Substitutions in a minibinder against uridine phosphorylase

The target is uridine phosphorylase from Chloroflexota, an enzyme of pyrimidine salvage. Its site combines a short strand, one face of a helix and the loops around them.

Target sequence: MDFLQGRSMLRPCRTRPTNMNQHNEADSVLKPSQLLAYRRANGQLPDFPAPRAVIFAPQKSLADYVLRKHSVKQIKGFLGEFYLLKRTDGRIALSTDFGIGSPVIGGLTDEFAALGVKQFILIGMAGGLQPELTTGSLVISTSAMRGEGVSQHYLPANRTVDSSPELIQGINQILTRQNRPHSLGVTWTTDAPFRELRKDVLEHQQQGVLAVDMEAAAMLAVAKANRCEAVALFSVADQLSGGHWRMANDLRLAQEGLTVLFDAAFEFLMDHPASL

Starting minibinder, 94 residues: GKLSKKIKRAYERSIISDLNYAKIALQSDGPDKKASNKLAEIALTQVKRNIKLVEKSLDDDDDDDDDDDDRKFLAKAEKFAEKLAKKLEKRRKQ

Predicted structure:
Amino acid sequence: MDFLQGRSMLRPCRTRPTNMNQHNEADSVLKPSQLLAYRRANGQLPDFPAPRAVIFAPQKSLADYVLRKHSVKQIKGFLGEFYLLKRTDGRIALSTDFGIGSPVIGGLTDEFAALGVKQFILIGMAGGLQPELTTGSLVISTSAMRGEGVSQHYLPANRTVDSSPELIQGINQILTRQNRPHSLGVTWTTDAPFRELRKDVLEHQQQGVLAVDMEAAAMLAVAKANRCEAVALFSVADQLSGGHWRMANDLRLAQEGLTVLFDAAFEFLMDHPASL
Amino acid sequence: GKLSKKIKRAYERSIISDLNYAKIALQSDGPDKKASNKLAEIALTQVKRNIKLVEKSLDDDDDDDDDDDDRKFLAKAEKFAEKLAKKLEKRRKQ
């Protein structure tokens, strides 16, 4: 689904949003609020109270686990699938089946922020860049290296974008209390998985970078630009350390890691209202 | 309780990763210095907890050669964590 569908019919009067960002946002021709208003006006998006938090689950196995465990109400009108978790009175939502990559998660983050969402948690698989991170190892990304093309449009130049310290601390405390070994550290977001060059992998490994993914830096940057909190959580699937690609014969341990991360994130969100 | 060897190795991996992360965070000079210091503190606190957890597991077990290697690892990790904690203290006073 092209989230720009119907764009040519939308020509709203520009106004400053209440969550001020740098002046670049004010100059945008198309804002997510305009697209949401268009969808509502055309019966493509129902009126519903915005959730406080969205969990992104790009992996089908995690989405399936969540849908088996939780009663949901599906809301149509967003790319992929969007479910309000009924046990939370719709305060936590699951976003899934939206494809892969920084443009997709960046666009969805921007739309959900305009809807009123305050917290974003990515739970995905990543490639390990340290030999100690084996299949199913759990990673809390404390910051993401911006190796993708979305974040530069939202934040000033910097090598990294940070996850939110309150979310890092909360998830860390839950995993620690549950005796779940996990690692905190920098991760690397790339748009080009088939151009993860050996030289770059070895350099990032030497610098202590834990893992590589395709979404985190974009989600974190868009969330930060919208004054929202965000964190990226990973279960290691494949391995790139030493500059050689390796994959386990099956991904059961990585899939189990995703469910551990979801349960921890869900517990945190149930116990900690957004501080915004 | 005792830790299985698999779980013990997982905690040792976490200690390595968190120490490396704390080292990197304490090298930040930018406007995010306060956030980097907080994240380093979180990582070092976790390292300290995990060292104690693995040490307790070794104390509850019989002598063997693996325990000696683990004790050497933990001693090195504790010394490095102390060095980083002193660096964090100095950075907070600046």

The binder's first helix lies along target residues N179 to V186, which include the strand, and reaches the target loop residues E132, T142 and G208. Its second helix rests against the target helix that carries I168, Q169, N172 and T176. All structures and binding outcomes here come from computed models, not measurements.

The first design, A10G/S14G, ranks lower than the start. In the starting first helix, A10 rests on target P181 and S14 hydrogen-bonds to the backbone of target H182. The variant cannot be placed reliably on the target. Glycine removes both side chains and tends to loosen a helix, and either effect could account for the decrease.

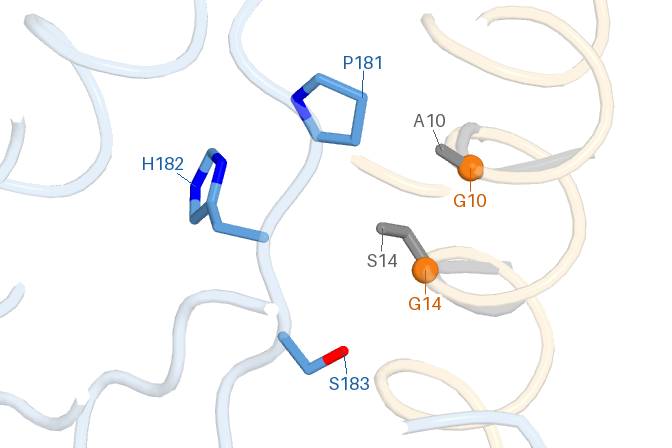
A10G/S14G beside target P181, H182 and S183, with old side chains in gray, new ones in orange and target residues in blue. Only one of the repeated predictions is pictured each time, with dashes for its possible hydrogen bonds; some don't hold up in repeat predictions, and the text doesn't count them.

With D18P/Y21F, predicted affinity decreases. Binder D18 normally hydrogen-bonds to the backbone of target L184, while Y21 lies across target L184, G185 and V186 and hydrogen-bonds to T142. The new binding geometry is uncertain. Proline probably distorts the first helix, and phenylalanine lacks the hydroxyl for the T142 bond, but their costs cannot be separated.

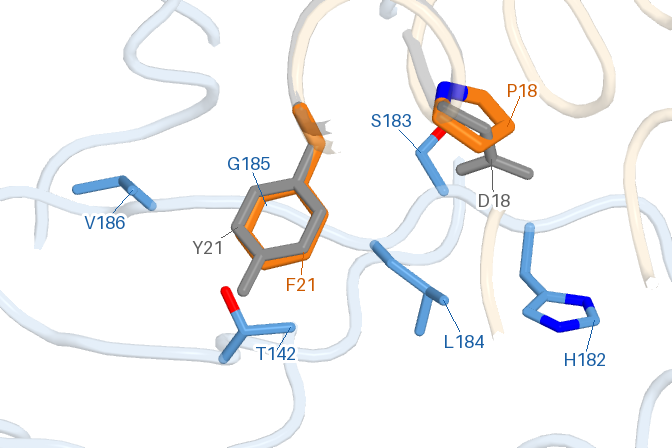
D18P/Y21F laid onto the starting pose, near target T142 and H182 through V186.

A10N/Y21M is a poorer predicted binder than the start. It puts a larger, polar side chain where alanine meets target P181, and a flexible one where the tyrosine ring covers the target strand. No dependable complex emerges, so crowding at the proline and loss of the ring's flat surface remain possible explanations only.

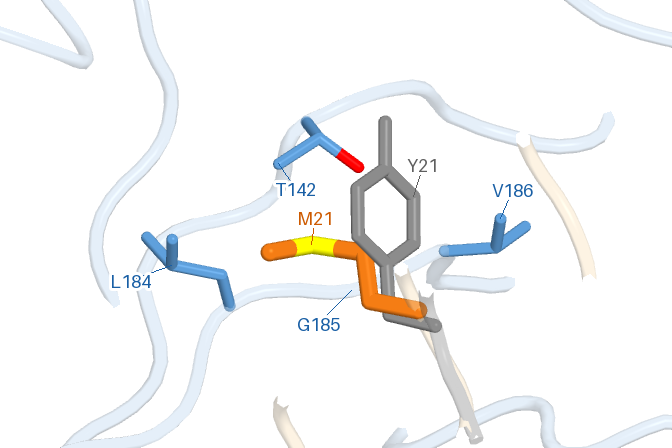
Y21M overlaid on the starting pose, with target T142, L184, G185 and V186.

S14N/S17M is predicted to be harmful. Both serines sit on the first helix, S14 bonding to the backbone of target H182 and S17 to target E132 and S183. The model does not settle on a placement for the variant. Small hydroxyl side chains may suit a stretch where the helix runs close to the target, leaving little room for longer ones.

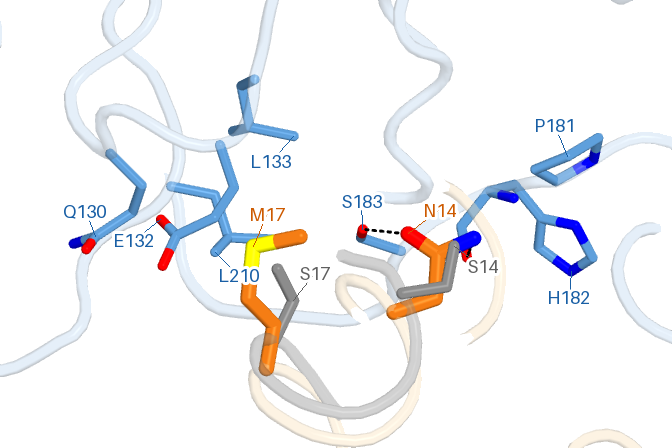
S14N/S17M among target residues including E132, P181, H182 and S183.

D32N/L53I is inferior to the start by the score. D32, in a binder loop, sits near the similarly charged target D162, and L53 on the second helix only grazes target N179. Removing a repulsion should help in principle, but the variant has no trustworthy bound arrangement, and the old contacts do not explain the result.

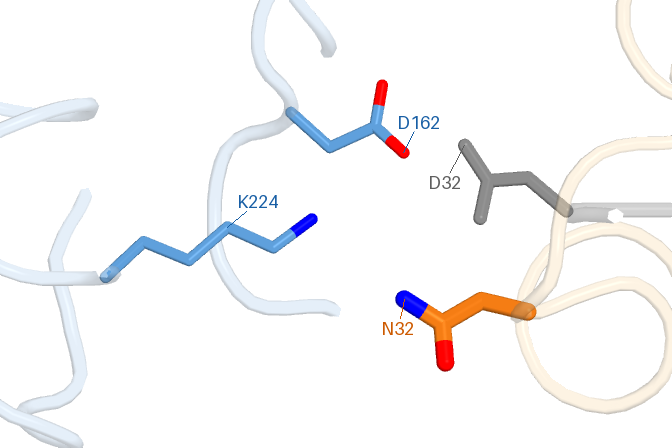
D32N with target D162 and K224.

D32A on its own also ranks lower, so the start remains the running best. The negative charge near target D162 is again gone, and the placement is again uncertain. Since both designs that neutralize it fare worse, the aspartate may support the shape of the binder's loop in this starting sequence, though no contact demonstrates that.

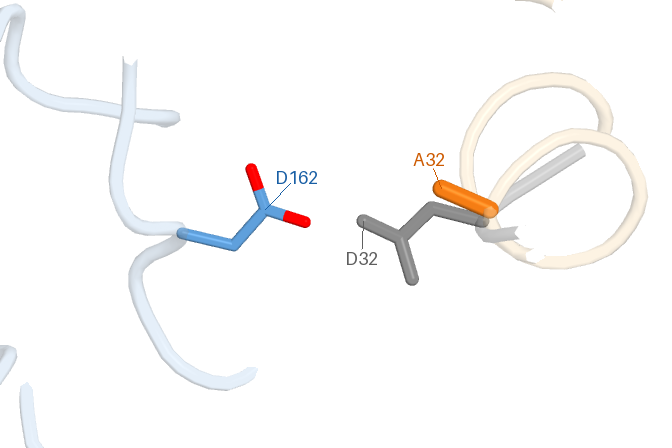
D32A superimposed on the starting pose, near target D162.

Predicted affinity decreases with Y11M/Q46S. Binder Y11 leans on target P181 and bonds to the backbone of N179, while Q46 on the second helix hydrogen-bonds to target N172 and H182. The variant's contacts cannot be read with confidence. Methionine gives up the aromatic ring and serine may be too short to reach the glutamine's partners; either could be responsible.

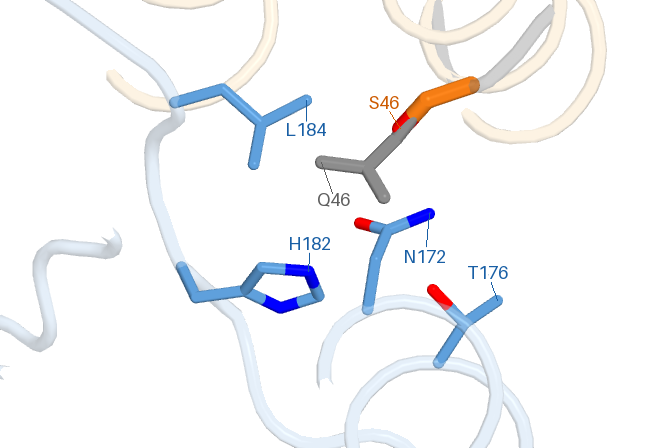
Q46S laid onto the starting pose, with target N172, T176, H182 and L184.

P31E/R49H ranks higher than the start and becomes the running best. Binder loop position 31 has no lasting contact with the target before or after. On the second helix, R49 hydrogen-bonds to target N179 and the backbone of T176, whereas H49 simply rests against T176. Losing hydrogen bonds does not explain a gain. A compact ring may fit better than a long arginine, or the loop substitution may act indirectly.

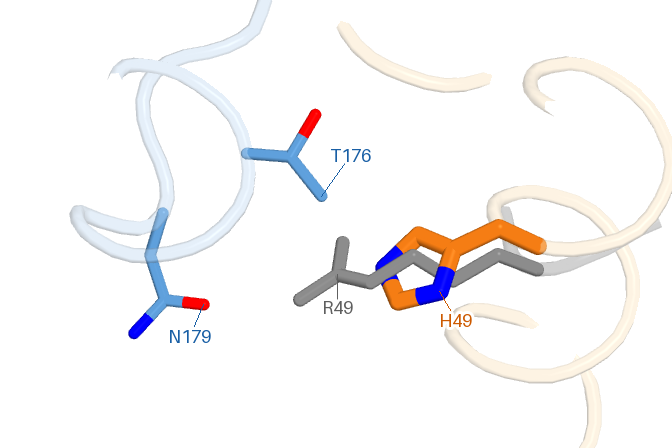
R49H next to target T176 and N179.

Built on that design, S17T/D18E is a far poorer predicted binder. In the running best, S17 bonds to target E132 and D18 to the backbone of target L184. Both substitutions keep the functional group, yet the variant finds no convincing position on the target. This suggests tight geometry along the strand, where an added methyl branch or a longer reach could misalign the hydrogen bonds.

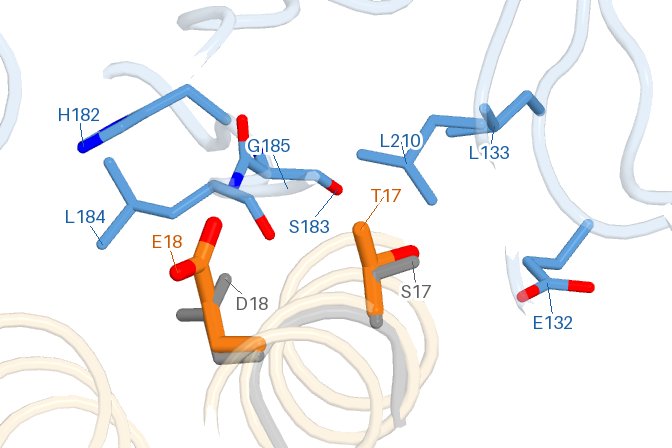
S17T/D18E overlaid on the earlier design's pose, near target residues including E132, S183 and L184.

Q46N increases predicted affinity by a large margin and is carried forward. In the running best, Q46 hydrogen-bonds to target N172 and T176; N46 keeps only the bond to N172. The gain belongs to this substitution alone, although the contacts do not account for it. One inference is that the shorter amide fits the gap between the helices with less strain and has less flexibility to lose on binding.

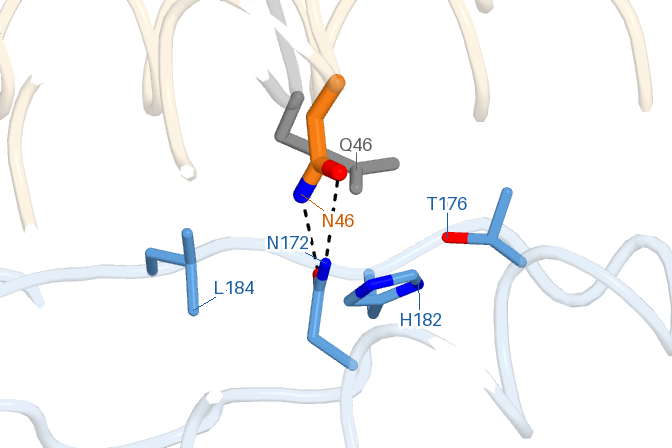
Q46N facing target N172, T176, H182 and L184.

L39I/I42V ranks far lower than the new running best. These second-helix residues supply hydrophobic contact with the target helix, L39 against I168 and I42 against Q169 and N172. The model of the altered complex is unreliable. Valine shortens one side chain and isoleucine moves the branch of the other, which together may spoil the fit between the helices.

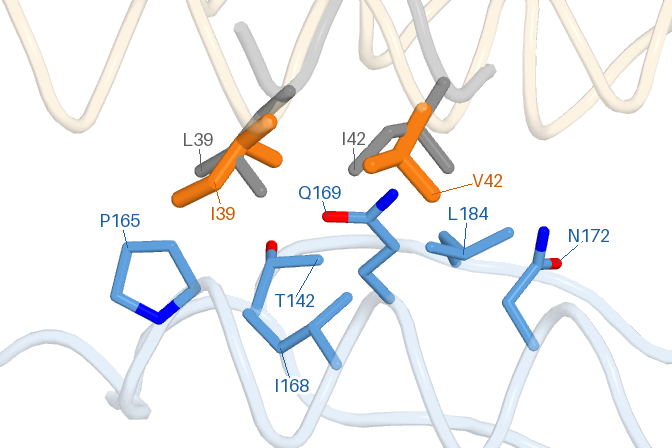
L39I/I42V with target residues including I168, Q169 and N172.

H49M is predicted to be very harmful. Both histidine and methionine lie against target T176, so the contacts offer no clear reason. Alongside the earlier arginine, this result suggests that the position prefers a compact polar ring to a long, flexible chain. H49 stays.

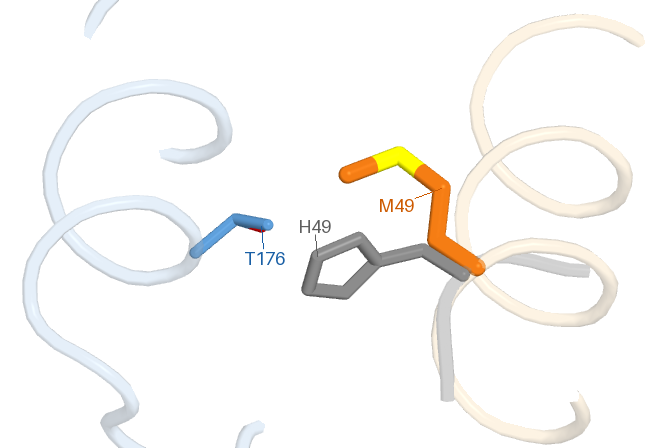
H49M against target T176.

Y11F/I24R is a better predicted binder, and both first-helix substitutions are kept. F11 loses the tyrosine's bond to the backbone of target N179 but lies against N179, R180 and P181. Where I24 only meets target G208, R24 also contacts Q207 and hydrogen-bonds to the backbone of Q206 and Q207, as suits a long donor side chain near loop carbonyls. Elsewhere, binder L39 gains contact with target T142, and N46 and H49 gain bonds to target T176. Either substitution could drive the improvement.

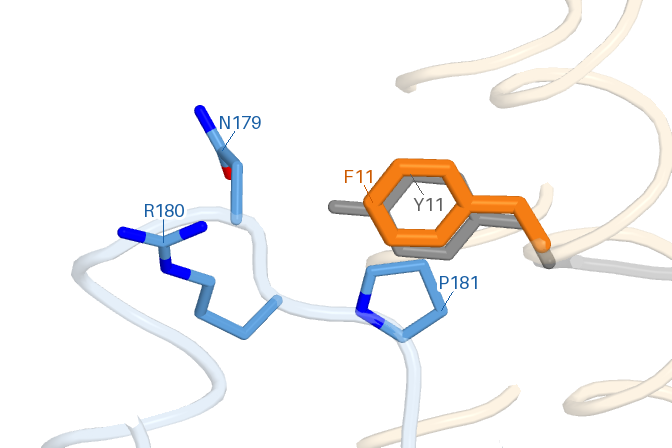
Y11F beside target N179, R180 and P181.

D18N/L39V is superior by the score and becomes the running best. N18 keeps the bond to the backbone of target L184 and adds one to that of H182, plausibly because an amide can donate as well as accept. V39 only brushes target I168, giving up the leucine's packing there and on T142. Binder S14, S17 and I42 gain contact with target P181, E132 and I168, respectively, while I42 leaves target L184 and N46 loses its bond to target N172. The amide is an appealing explanation, but it is not tested alone.

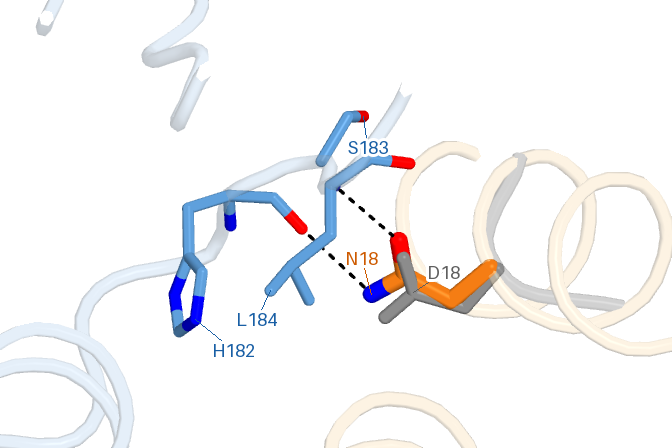
D18N alongside target H182, S183 and L184.

With N20K/Y21Q, predicted affinity decreases. Binder N20 hardly reaches target E132, whereas K20 forms a salt bridge with it. Q21 stays on target L184 and G185, touches L210 and bonds to the backbone of V186 and G208, but loses the tyrosine's hold on T142. Binder R13 loses its backbone bond to target E132, and R24 trades its Q206 bond and Q207 packing for contact with target V186. The new polar contacts apparently do not repay the lost ring and the disturbed neighbors.

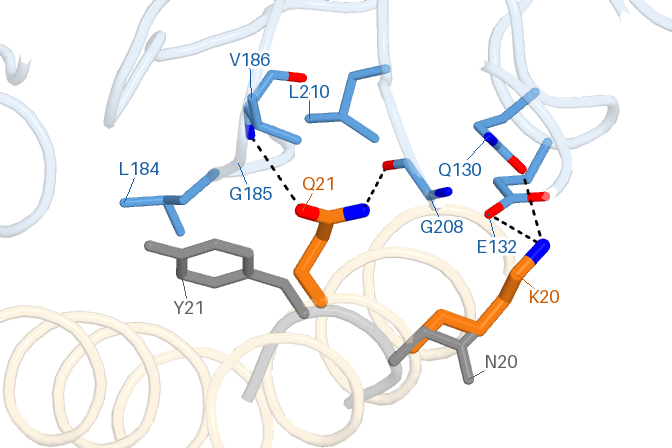
N20K/Y21Q among target residues including E132, L184, V186 and G208.

N20K/D32N is predicted to be harmless, ranking about level with the running best, and is not carried forward. K20 again pairs with target E132, while binder position 32 makes no persistent target contact as either residue. The salt bridge brings no evident net benefit, perhaps because water competes for both charges. This points to Y21Q as the likelier cost in the preceding design.

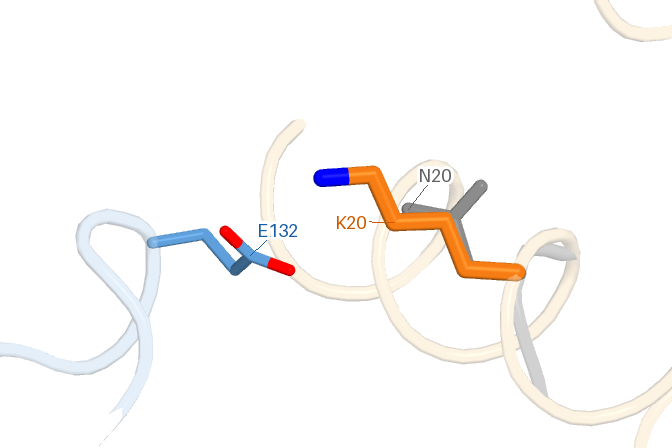
N20K with target E132.

The best design overall is the one reached with D18N/L39V, which carries Y11F/D18N/I24R/P31E/L39V/Q46N/R49H in total. It ranks far higher than the start, and its interface is modelled with confidence.

Final sequence: GKLSKKIKRAFERSIISNLNYAKRALQSDGEDKKASNKVAEIALTNVKHNIKLVEKSLDDDDDDDDDDDDRKFLAKAEKFAEKLAKKLEKRRKQ

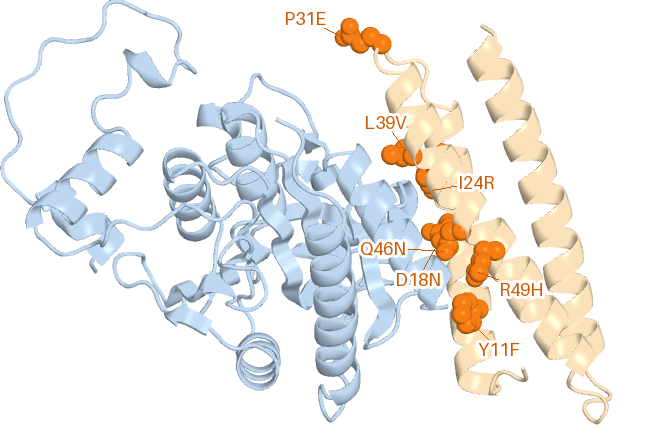
The whole final complex, with the target in pale blue, the binder in pale orange and side chains that differ from the start as orange spheres.

The predictions favor a first helix that hydrogen-bonds to the target's exposed backbone. Small residues, A10, S14 and S17, sit close to target P181, H182 and S183, and a short amide at binder position 18 bonds to the backbone of H182 and L184. Aromatic rings flank this center, with F11 on target N179 and P181, and Y21 on target T142, L184 and G185. Arginines reach further backbone, R13 at target E132 and R24 at target Q206 and Q207.

On the second helix, the predictions favor asparagine at 46 and histidine at 49, both engaging target T176. These preferences have the support of single substitutions, whereas most others rest on pairs or on contacts alone. Hydrophobic I42 lies against target I168, Q169 and N172, with binder K38 on target P165 and Q169 and binder L53 on target N179 completing the face.

The predictions argue against glycine or proline in the first helix's contact face, larger side chains at 14, 17 and 18, replacing Y21, methionine at 49, and the pair L39I/I42V. Neutralizing binder D32 or adding a salt bridge to target E132 brings no predicted gain in these designs, so side-chain length and shape appear to matter more here than simple charge matching.